# Fitting a helical minibinder to a rhodanese domain

The target, a rhodanese domain-containing protein from the Candida/Lodderomyces clade, poses a problem of mixed chemistry. Its binding site places hydrophobic side chains beside acidic, basic and neutral polar groups, spread over helices and loops. A binder has to cover the greasy parts without leaving polar groups cut off from both water and a partner. All structures and binding effects described here are computed predictions, not measurements.

Target sequence: MSRLYSISDIKLIKPATLYKWITTCHSPNGTFQVIDVRDSDYVGGHIRGSWNYPASDLNGSKILELQQRIYDAKIKDVVFHCMLSQARGPKSALKFLRSLDDIVDPEMQRYFQQDDVRVYILKGGFTEWAGEYGPNSEVTEDFAEDIWGFGS

Starting minibinder, 89 residues: GNPSEEEIEIRRRIEETYRMIQELIRKLAKFLAKSARVIRRKAKKKKKKSSKSLKERIEAFIAIAKEFIREIIYLLEQLEELIKLLESQ

Here is the predicted structure of the unmutated complex.
């Protein structure tokens, strides 16, 4: 049952790739979900449809909740990010993967082990996203243009 | 002598970490400069109907800047560990 997960099991994707998934409503394995792990810096906007699971609160019960939501929604492509995707994003993604061994429901366990649920890190985090797609209300919600230096 | 595969990989990680630190510092400096410009512009507006809004903006800038600093510190710690690992080769 146990799987050894490392950072090499997690793929980086660029903002343009995620933009394409959002605007076409389709990812490589069919469905996707963005997990924003920003904490006190969850400000200035967020990617449309993202779920906020602050890394500082991402304990065992919160990870189980996240796993359950992904399973219930049959999400196949899971994208983690933080402000910069350098520390909290990758760490949270790895924690999510390593916690799959704690799943006790056989059907849910099978879903994550047999089907190819893929975990990704959004390259550059929300900072890079804000620069490329922040002003685009089709893919960014609650964007604060002045915080990010848009608008003279 | 000839560097081992492990030593080559450690050196690659050191170089990558350096680049990441340099890029974060550059991004932070750029963000802070934009923040000062926004605050100055808001302070000069004829109608200051959003004093609460200015406070919220400053707090947001502080939160973002703190996260940049936290991640830079993290990468410096990783660089320090990599240098120790290289020295043990």
């Amino acid at each position: 049952m146990s799987r050894l997960y490392s950072i090499s099991d997690i793929k980086l994707i660029k903002p343009a790739t995620l933009y394409k998934w959002i605007t076409t409503c389709h990812s490589p394995n069919g469905t996707f979900q963005v997990i924003d792990v920003r904490d006190s810096d969850y400000v200035g906007g967020h990617i449309r449809g993202s779920w906020n699971y602050p890394a500082s609160d991402l304990n065992g019960s919160k990870i189980l909740e996240l796993q359950q939501r992904i399973y219930d929604a049959k999400i196949k492509d899971v994208v983690f990010h933080c402000m910069l995707s350098q520390a909290r994003g990758p760490k949270s993604a790895l924690k999510f993967l390593r916690s799959l061994d704690d799943i006790v429901d056989p059907e849910m366990q099978r879903y994550f082990q047999q089907d190819d649920v893929r975990v990704y890190i959004l390259k550059g985090g929300f900072t890079e996203w804000a620069g490329e797609y922040g002003p685009n209300s089709e893919v960014t919600e609650d964007f604060a243009e002045d915080i990010w230096g848009f608008g003279s | 002598g000839n560097p081992s595969e492990e030593e080559i990989e450690i050196r690659r990680r050191i170089e990558e970490t350096y680049r990441m630190i340099q890029e974060l510092i550059r991004k932070l400096a750029k963000f802070l400069a934009k923040s000062a410009r926004v605050i100055r512009r808001k302070a000069k507006k004829k109608k200051k109907k959003s004093s609460k809004s200015l406070k919220e903006r400053i707090e947001a800038f502080i939160a973002i800047a703190k996260e940049f600093i936290r991640e830079i510190i993290y990468l410096l710690e990783q660089l320090e560990e990599l240098i120790k690992l290289l020295e043990s080769q």

Two binder helices face the site. On helix 1, L24 meets target L84 and Q86, F31 meets target I147, and V38 lies against target D146. On helix 2, I64 sits among target V43, M83 and W148, while F68 covers target L84. Salt bridges join binder R57 to target D146 and binder E67 to target R88.

Each variant is built on the working design, the best sequence so far, and compared with it. Substitutions always refer to the binder.

## 1. A60L

A60L underperforms the starting design in silico and is dropped. Binder A60, on helix 2, rests its methyl group against target V43 and I147. With leucine there, the binder cannot be placed reliably, so no new contacts can be read. The likely problem is space: a hydrophobic neighborhood that accommodates alanine need not have room for a larger, branched side chain.

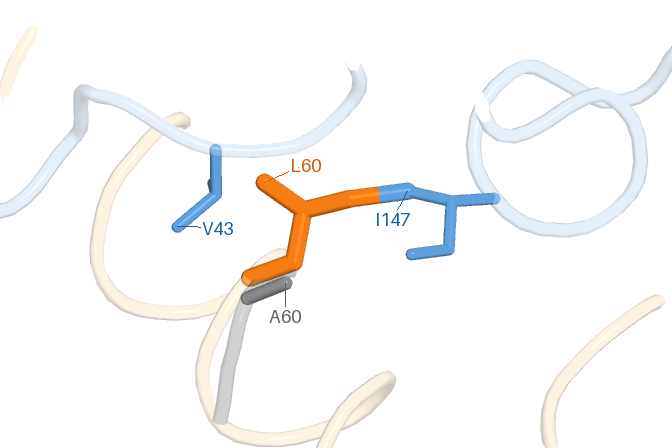
A60L beside target V43 and I147, with the old side chain in gray, the new one in orange and target residues in blue. Dashes in these pictures mark polar contacts in a single prediction; the text counts only contacts that most of the models share.

## 2. F61L/I64R/F68E

F61L/I64R/F68E is predicted to destabilize the complex severely, and the starting design stays. The original helix 2 residues all make hydrophobic contacts: F61 with target I147, I64 with target V43, M83 and W148, and F68 with target L84. The variant has no dependable bound structure. Burying charges against these surfaces would carry a steep desolvation cost, a plausible explanation, although the three effects cannot be separated.

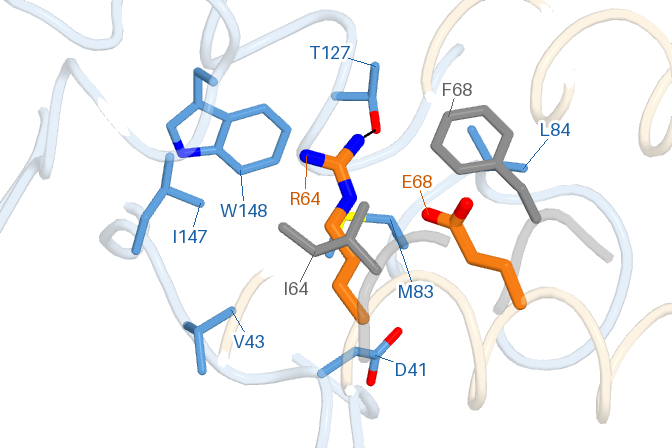
I64R and F68E with target D41, V43, M83, L84, T127, I147 and W148.

## 3. K34N/E67V

With K34N/E67V, computed binding goes up, and both substitutions enter the working design. On helix 1, K34 only grazes target W148 and G149, whereas N34 hydrogen-bonds to the backbone of target D146 and I147. A short, neutral amide is well suited to pairing with exposed peptide groups.

On helix 2, E67 forms a salt bridge with target R88 but also sits near the negative charge of target D41. V67 gives up the bridge, removes the repulsion and stays against target D41 and M83. Either substitution, or both, could supply the gain.

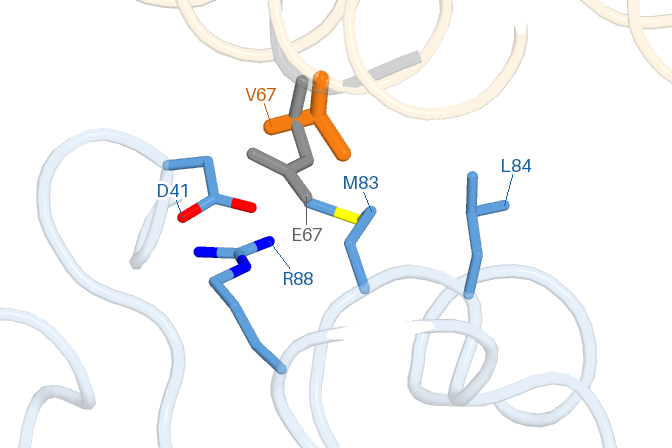
E67V among target D41, M83, L84 and R88.

## 4. R37Y/A63R/I64T

R37Y/A63R/I64T scores below the working design and is not kept. The binder adopts a different orientation. Where A63 lightly touches target S40 and D41, R63 lies against target I147 and hydrogen-bonds to its backbone. T64 loses the isoleucine's contacts with target V43, M83 and W148, and Y37 on helix 1 loses the arginine's faint ones with target G149 and S152. A smaller, more polar residue at position 64 may loosen the original arrangement, or R63 may draw the binder away from it.

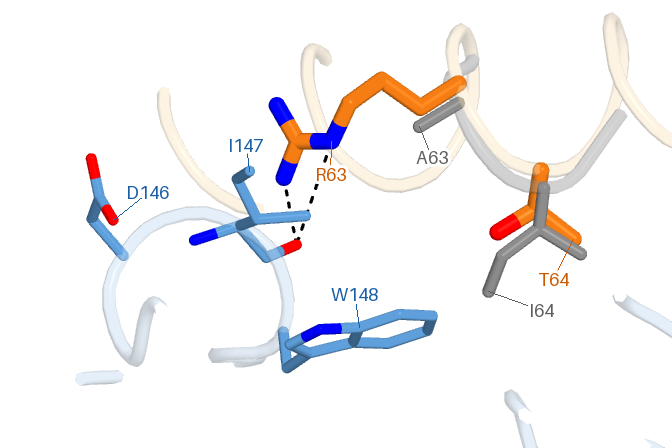
A63R and I64T near target D146, I147 and W148, with the old binder laid onto the new pose.

## 5. R37Y/V38N/R57N

R37Y/V38N/R57N is predicted to weaken binding, so the working design is unchanged. N38 keeps the valine's contact with target D146 and adds a hydrogen bond to its backbone, while Y37 finds no lasting partner. Binder R57 lies along target D146 and I147 and pairs with the aspartate's charge, but the shorter, neutral N57 hardly reaches them.

Binder N34 also loses its backbone hydrogen bonds, and F61 leaves target I147. These losses apparently outweigh the gains, which include binder F31 meeting target W148 and binder K42 meeting target D146.

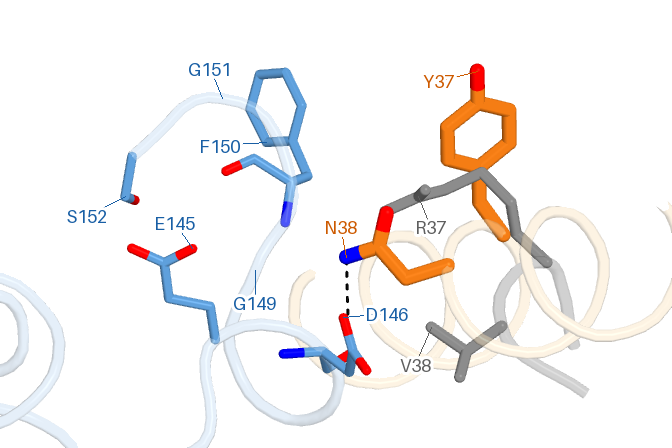
V38N and R37Y beside target E145, D146, G149, F150, G151 and S152.

## 6. K48P/I64L

Computed binding drops sharply with K48P/I64L, and neither substitution is retained. Binder K48 has no regular partner on the target, while I64 sits in the cluster of target V43, M83 and W148. The variant's placement is too uncertain to interpret. Proline lacks the backbone NH used in helical hydrogen bonding and may disturb helix 2, and leucine may fit the cluster less well.

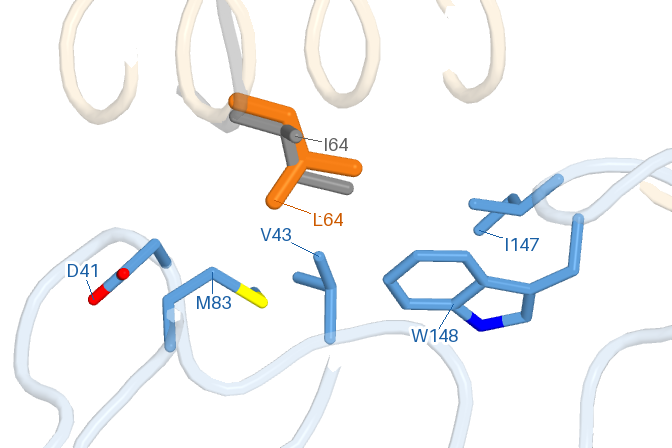
I64L with target D41, V43, M83, I147 and W148.

## 7. I64L/E87A

I64L/E87A underperforms in silico and is set aside. Binder position 87 makes no persistent target contact before or after, which points toward position 64. L64 still touches target V43 and M83, but exchanges target W148 for D41. New contacts from binder R70 to target R88 and binder Y74 to target K91 do not compensate.

Leucine and isoleucine are isomers, so branching appears to matter here. The larger loss in variant 6 suggests that the proline adds a cost of its own.

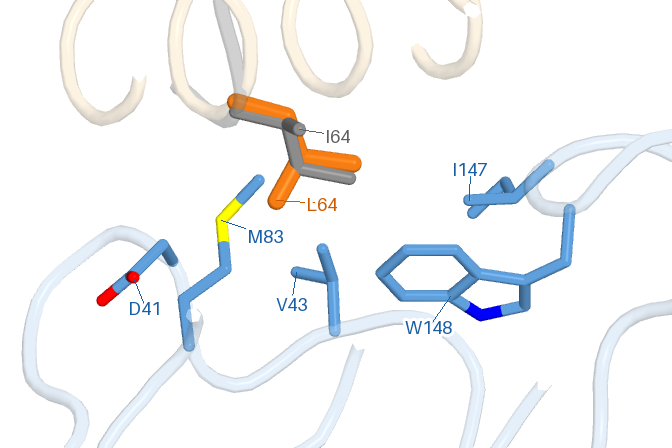
I64L amid target D41, V43, M83, I147 and W148.

## 8. R37W/F68A

R37W/F68A scores far below the working design and is discarded. Binder R37 only skims target G149 and S152, whereas F68 covers target L84. No trustworthy complex emerges for the variant. Reducing a phenylalanine to alanine would remove much of that hydrophobic cover, making F68A the likelier cause, though the bulky tryptophan could contribute.

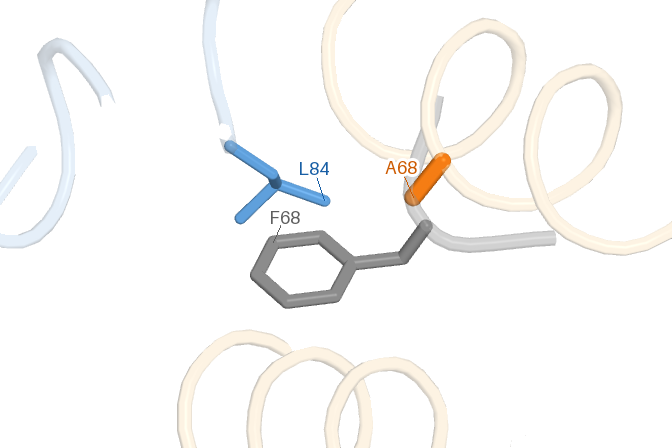
F68A next to target L84.

## 9. R41S/R57G/F61L

R41S/R57G/F61L is predicted to weaken binding greatly and is not carried forward. The original residues all engage the target's C-terminal stretch: binder R41 meets target S152, R57 holds target D146 and I147, and F61 also meets target I147. The new contacts cannot be assigned with confidence. Glycine cannot form the salt bridge and is a poor helix former, so both the interface and helix 2 may suffer.

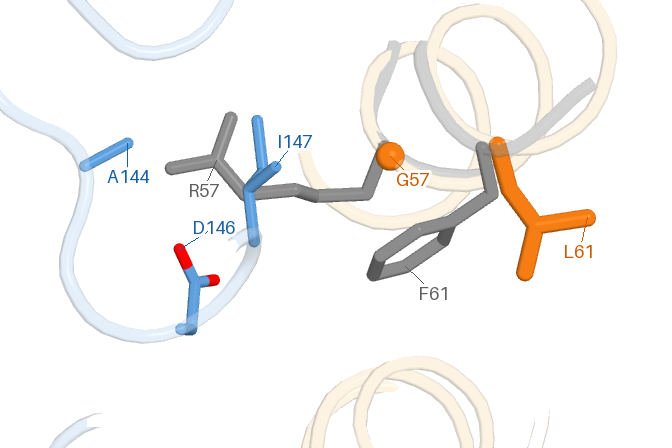
R57G and F61L near target A144, D146 and I147, with the variant laid onto the earlier design's pose.

## 10. R57E/F61Y/F68Q

R57E/F61Y/F68Q underperforms by a wide margin in silico, leaving the working design in place. Without a reliable bound model, only the old contacts offer guidance. E57 would put a negative charge where arginine pairs with target D146, Y61 would bring a hydroxyl near target I147, and Q68 would offer a polar amide to target L84. Each is a plausible mismatch.

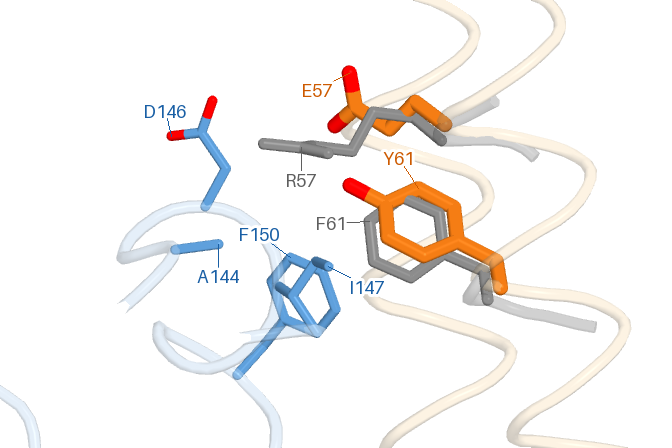
R57E and F61Y with target A144, D146, I147 and F150.

## 11. K46G/R70D/E71D

K46G/R70D/E71D is predicted to stabilize the complex and becomes the working design. On helix 2, R70 sits near the like charge of target R88. D70 forms no stable contact, so any benefit probably comes from relieving that repulsion. The shorter D71 retains the glutamate's contact with target L84 and adds target Q86.

Nearby, binder V67 now reaches target R88, and binder Y74 reaches target K91. Position 46, in the binder's loop, stays off the interface. The gain belongs to the combination, since no substitution is tested alone.

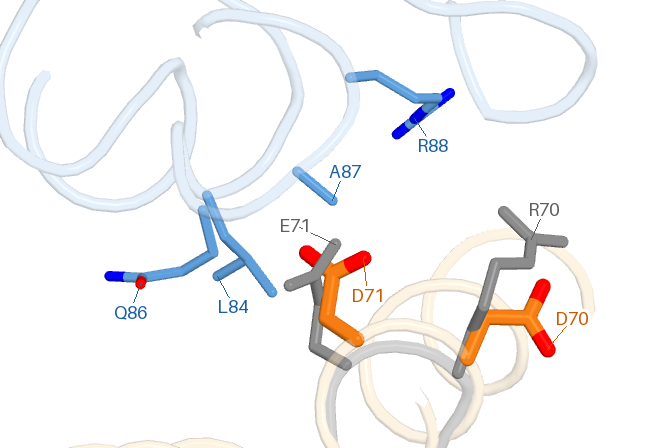
E71D and R70D beside target L84, Q86, A87 and R88.

## 12. M20R

M20R outperforms the working design in silico and is adopted. On helix 1, M20 only brushes target Q86, while R20 forms a hydrogen bond to it. Arginine offers longer reach and donor groups that methionine lacks, which suits a glutamine partner. Here the gain traces to a single substitution, and the new bond is its most likely source.

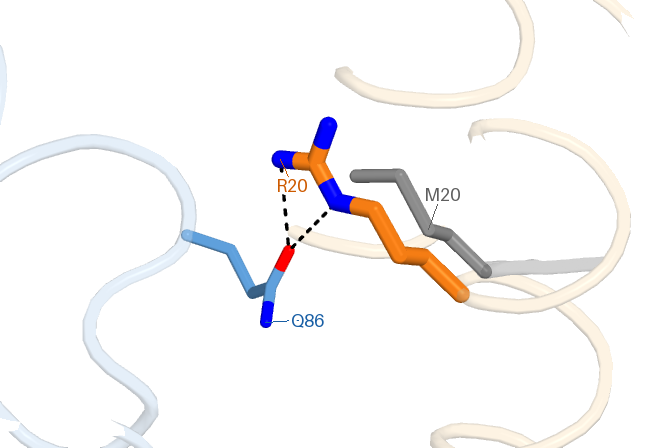
M20R next to target Q86.

## 13. L24F/R57V/I64V

Computed binding falls steeply for L24F/R57V/I64V, which is rejected. F24 meets target L84 and Q86, just as leucine does. V57, however, loses the salt bridge and scarcely reaches target D146, and V64 keeps target M83 while losing V43 and W148.

Binder N34 loses its backbone hydrogen bonds, and Y74 separates from target K91. Binder K42 forms a replacement salt bridge with target D146, and K52 meets target A144, but these apparently cannot make up for the broader loss of fit.

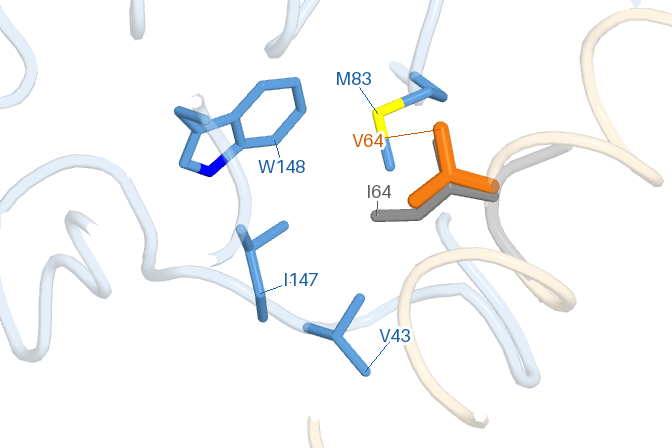
I64V among target V43, M83, I147 and W148.

## 14. K42Y/Y74V

K42Y/Y74V scores below the working design and is left behind. Either residue at position 42 of helix 1 makes only glancing contact with target D146. The clearer change is on helix 2, where Y74 lies against target A87 and K91 and V74 reaches neither. The ring's length and flat surface probably matter, and a new contact between binder N34 and target G149 does not offset the loss.

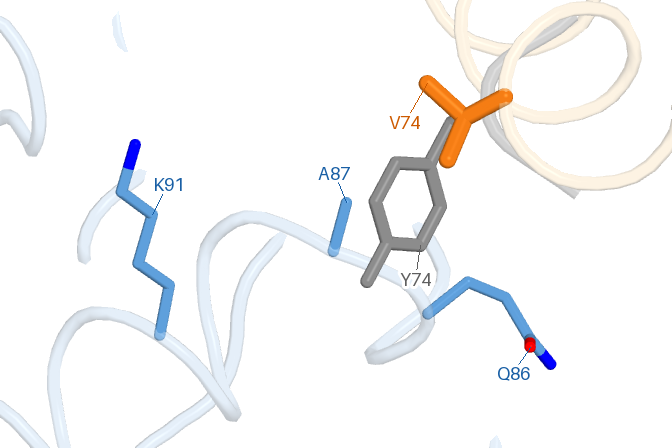
Y74V with target Q86, A87 and K91.

## 15. R20Q/D71L

R20Q/D71L is predicted to destabilize the complex, so binder R20 and D71 remain. Q20 loses the hydrogen bond to target Q86, perhaps because it is shorter. L71 keeps target Q86 but, despite being hydrophobic, loses the aspartate's contact with target L84. Binder L24 also leaves both of those residues, and V67 trades target R88 for L84. Either substitution could drive this local rearrangement.

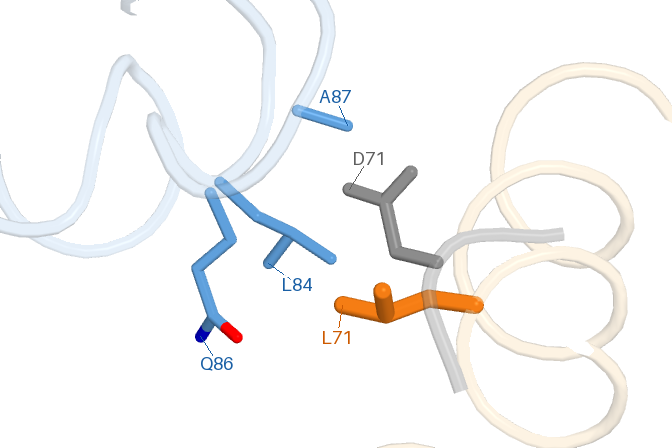
D71L near target L84, Q86 and A87.

## 16. R20Q/F31R

With R20Q/F31R, computed binding goes down substantially, and the working design stands. Q20 again gives up the hydrogen bond to target Q86. On helix 1, F31 rests against target W148, whereas R31 instead hydrogen-bonds to the backbone of target I147.

Binder A60 gains contact with target I147, but N34 loses its backbone bonds and V38 leaves target D146. Since variant 15 shares R20Q and loses less, F31R is probably costly, removing aromatic contact and possibly competing with binder N34.

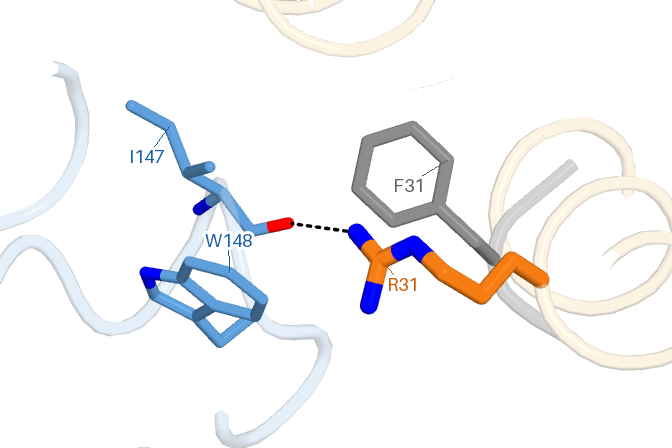
F31R beside target I147 and W148.

## 17. K42N/F68S

K42N/F68S scores far below the working design and is not adopted. N42 loses only a marginal contact with target D146, but the small, polar S68 hardly touches target L84, which phenylalanine covers. The binder shifts: E23 meets target Q86 and K27 meets target L84, while binder R20 and N34 lose their hydrogen bonds.

Every variant that replaces binder F68 suffers a large predicted loss. Although none changes it alone, the pattern suggests that its ring helps hold the interface in register.

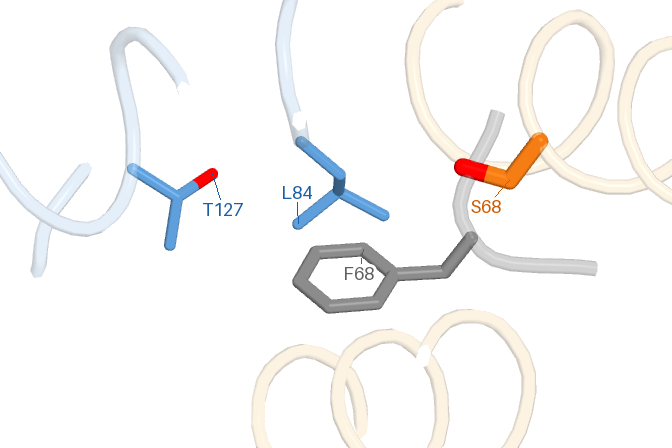
F68S with target L84 and T127.

## The final design and what the target wants

The overall best is variant 12, which carries M20R/K34N/K46G/E67V/R70D/E71D. It far outperforms the starting design in silico, and its interface is predicted with confidence.

Final sequence: GNPSEEEIEIRRRIEETYRRIQELIRKLAKFLANSARVIRRKAKKGKKKSSKSLKERIEAFIAIAKVFIDDIIYLLEQLEELIKLLESQ

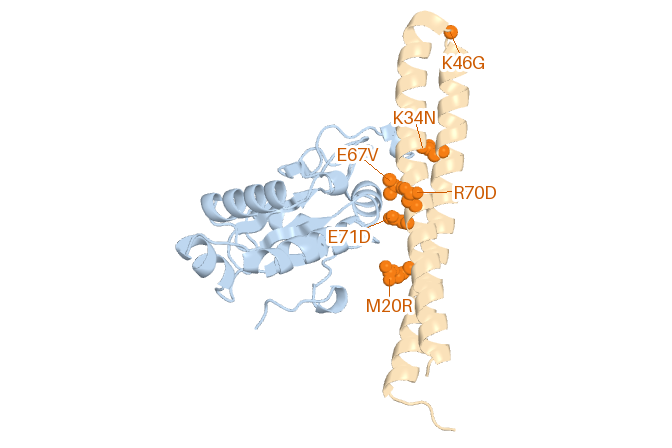
The whole final complex, with the target in pale blue, the binder in pale orange and side chains that differ from the start as orange spheres.

The predictions favor a closely fitted hydrophobic center: binder I64 against target V43, M83 and W148, and phenylalanines at binder positions 68, 31 and 61 against target L84, W148 and I147, respectively. They also favor a small residue at binder position 60 and a ring at 74 that reaches target A87 and K91.

Around that center, they favor polar residues with specific partners: binder R57 for target D146, binder N34 for the backbone of target D146 and I147, and binder R20 for target Q86. Binder V67 and D70 avoid like-charge pairings with target D41 and R88, and binder D71 fits beside target L84 and Q86.

The predictions disfavor charged, polar or undersized replacements in the hydrophobic center, altered branching at binder position 64, loss of the arginine at 57, and probably proline or glycine within helix 2. Most of these preferences are inferred from combined substitutions. Across them, a new hydrogen bond or salt bridge does not rescue a variant that disrupts the surrounding fit.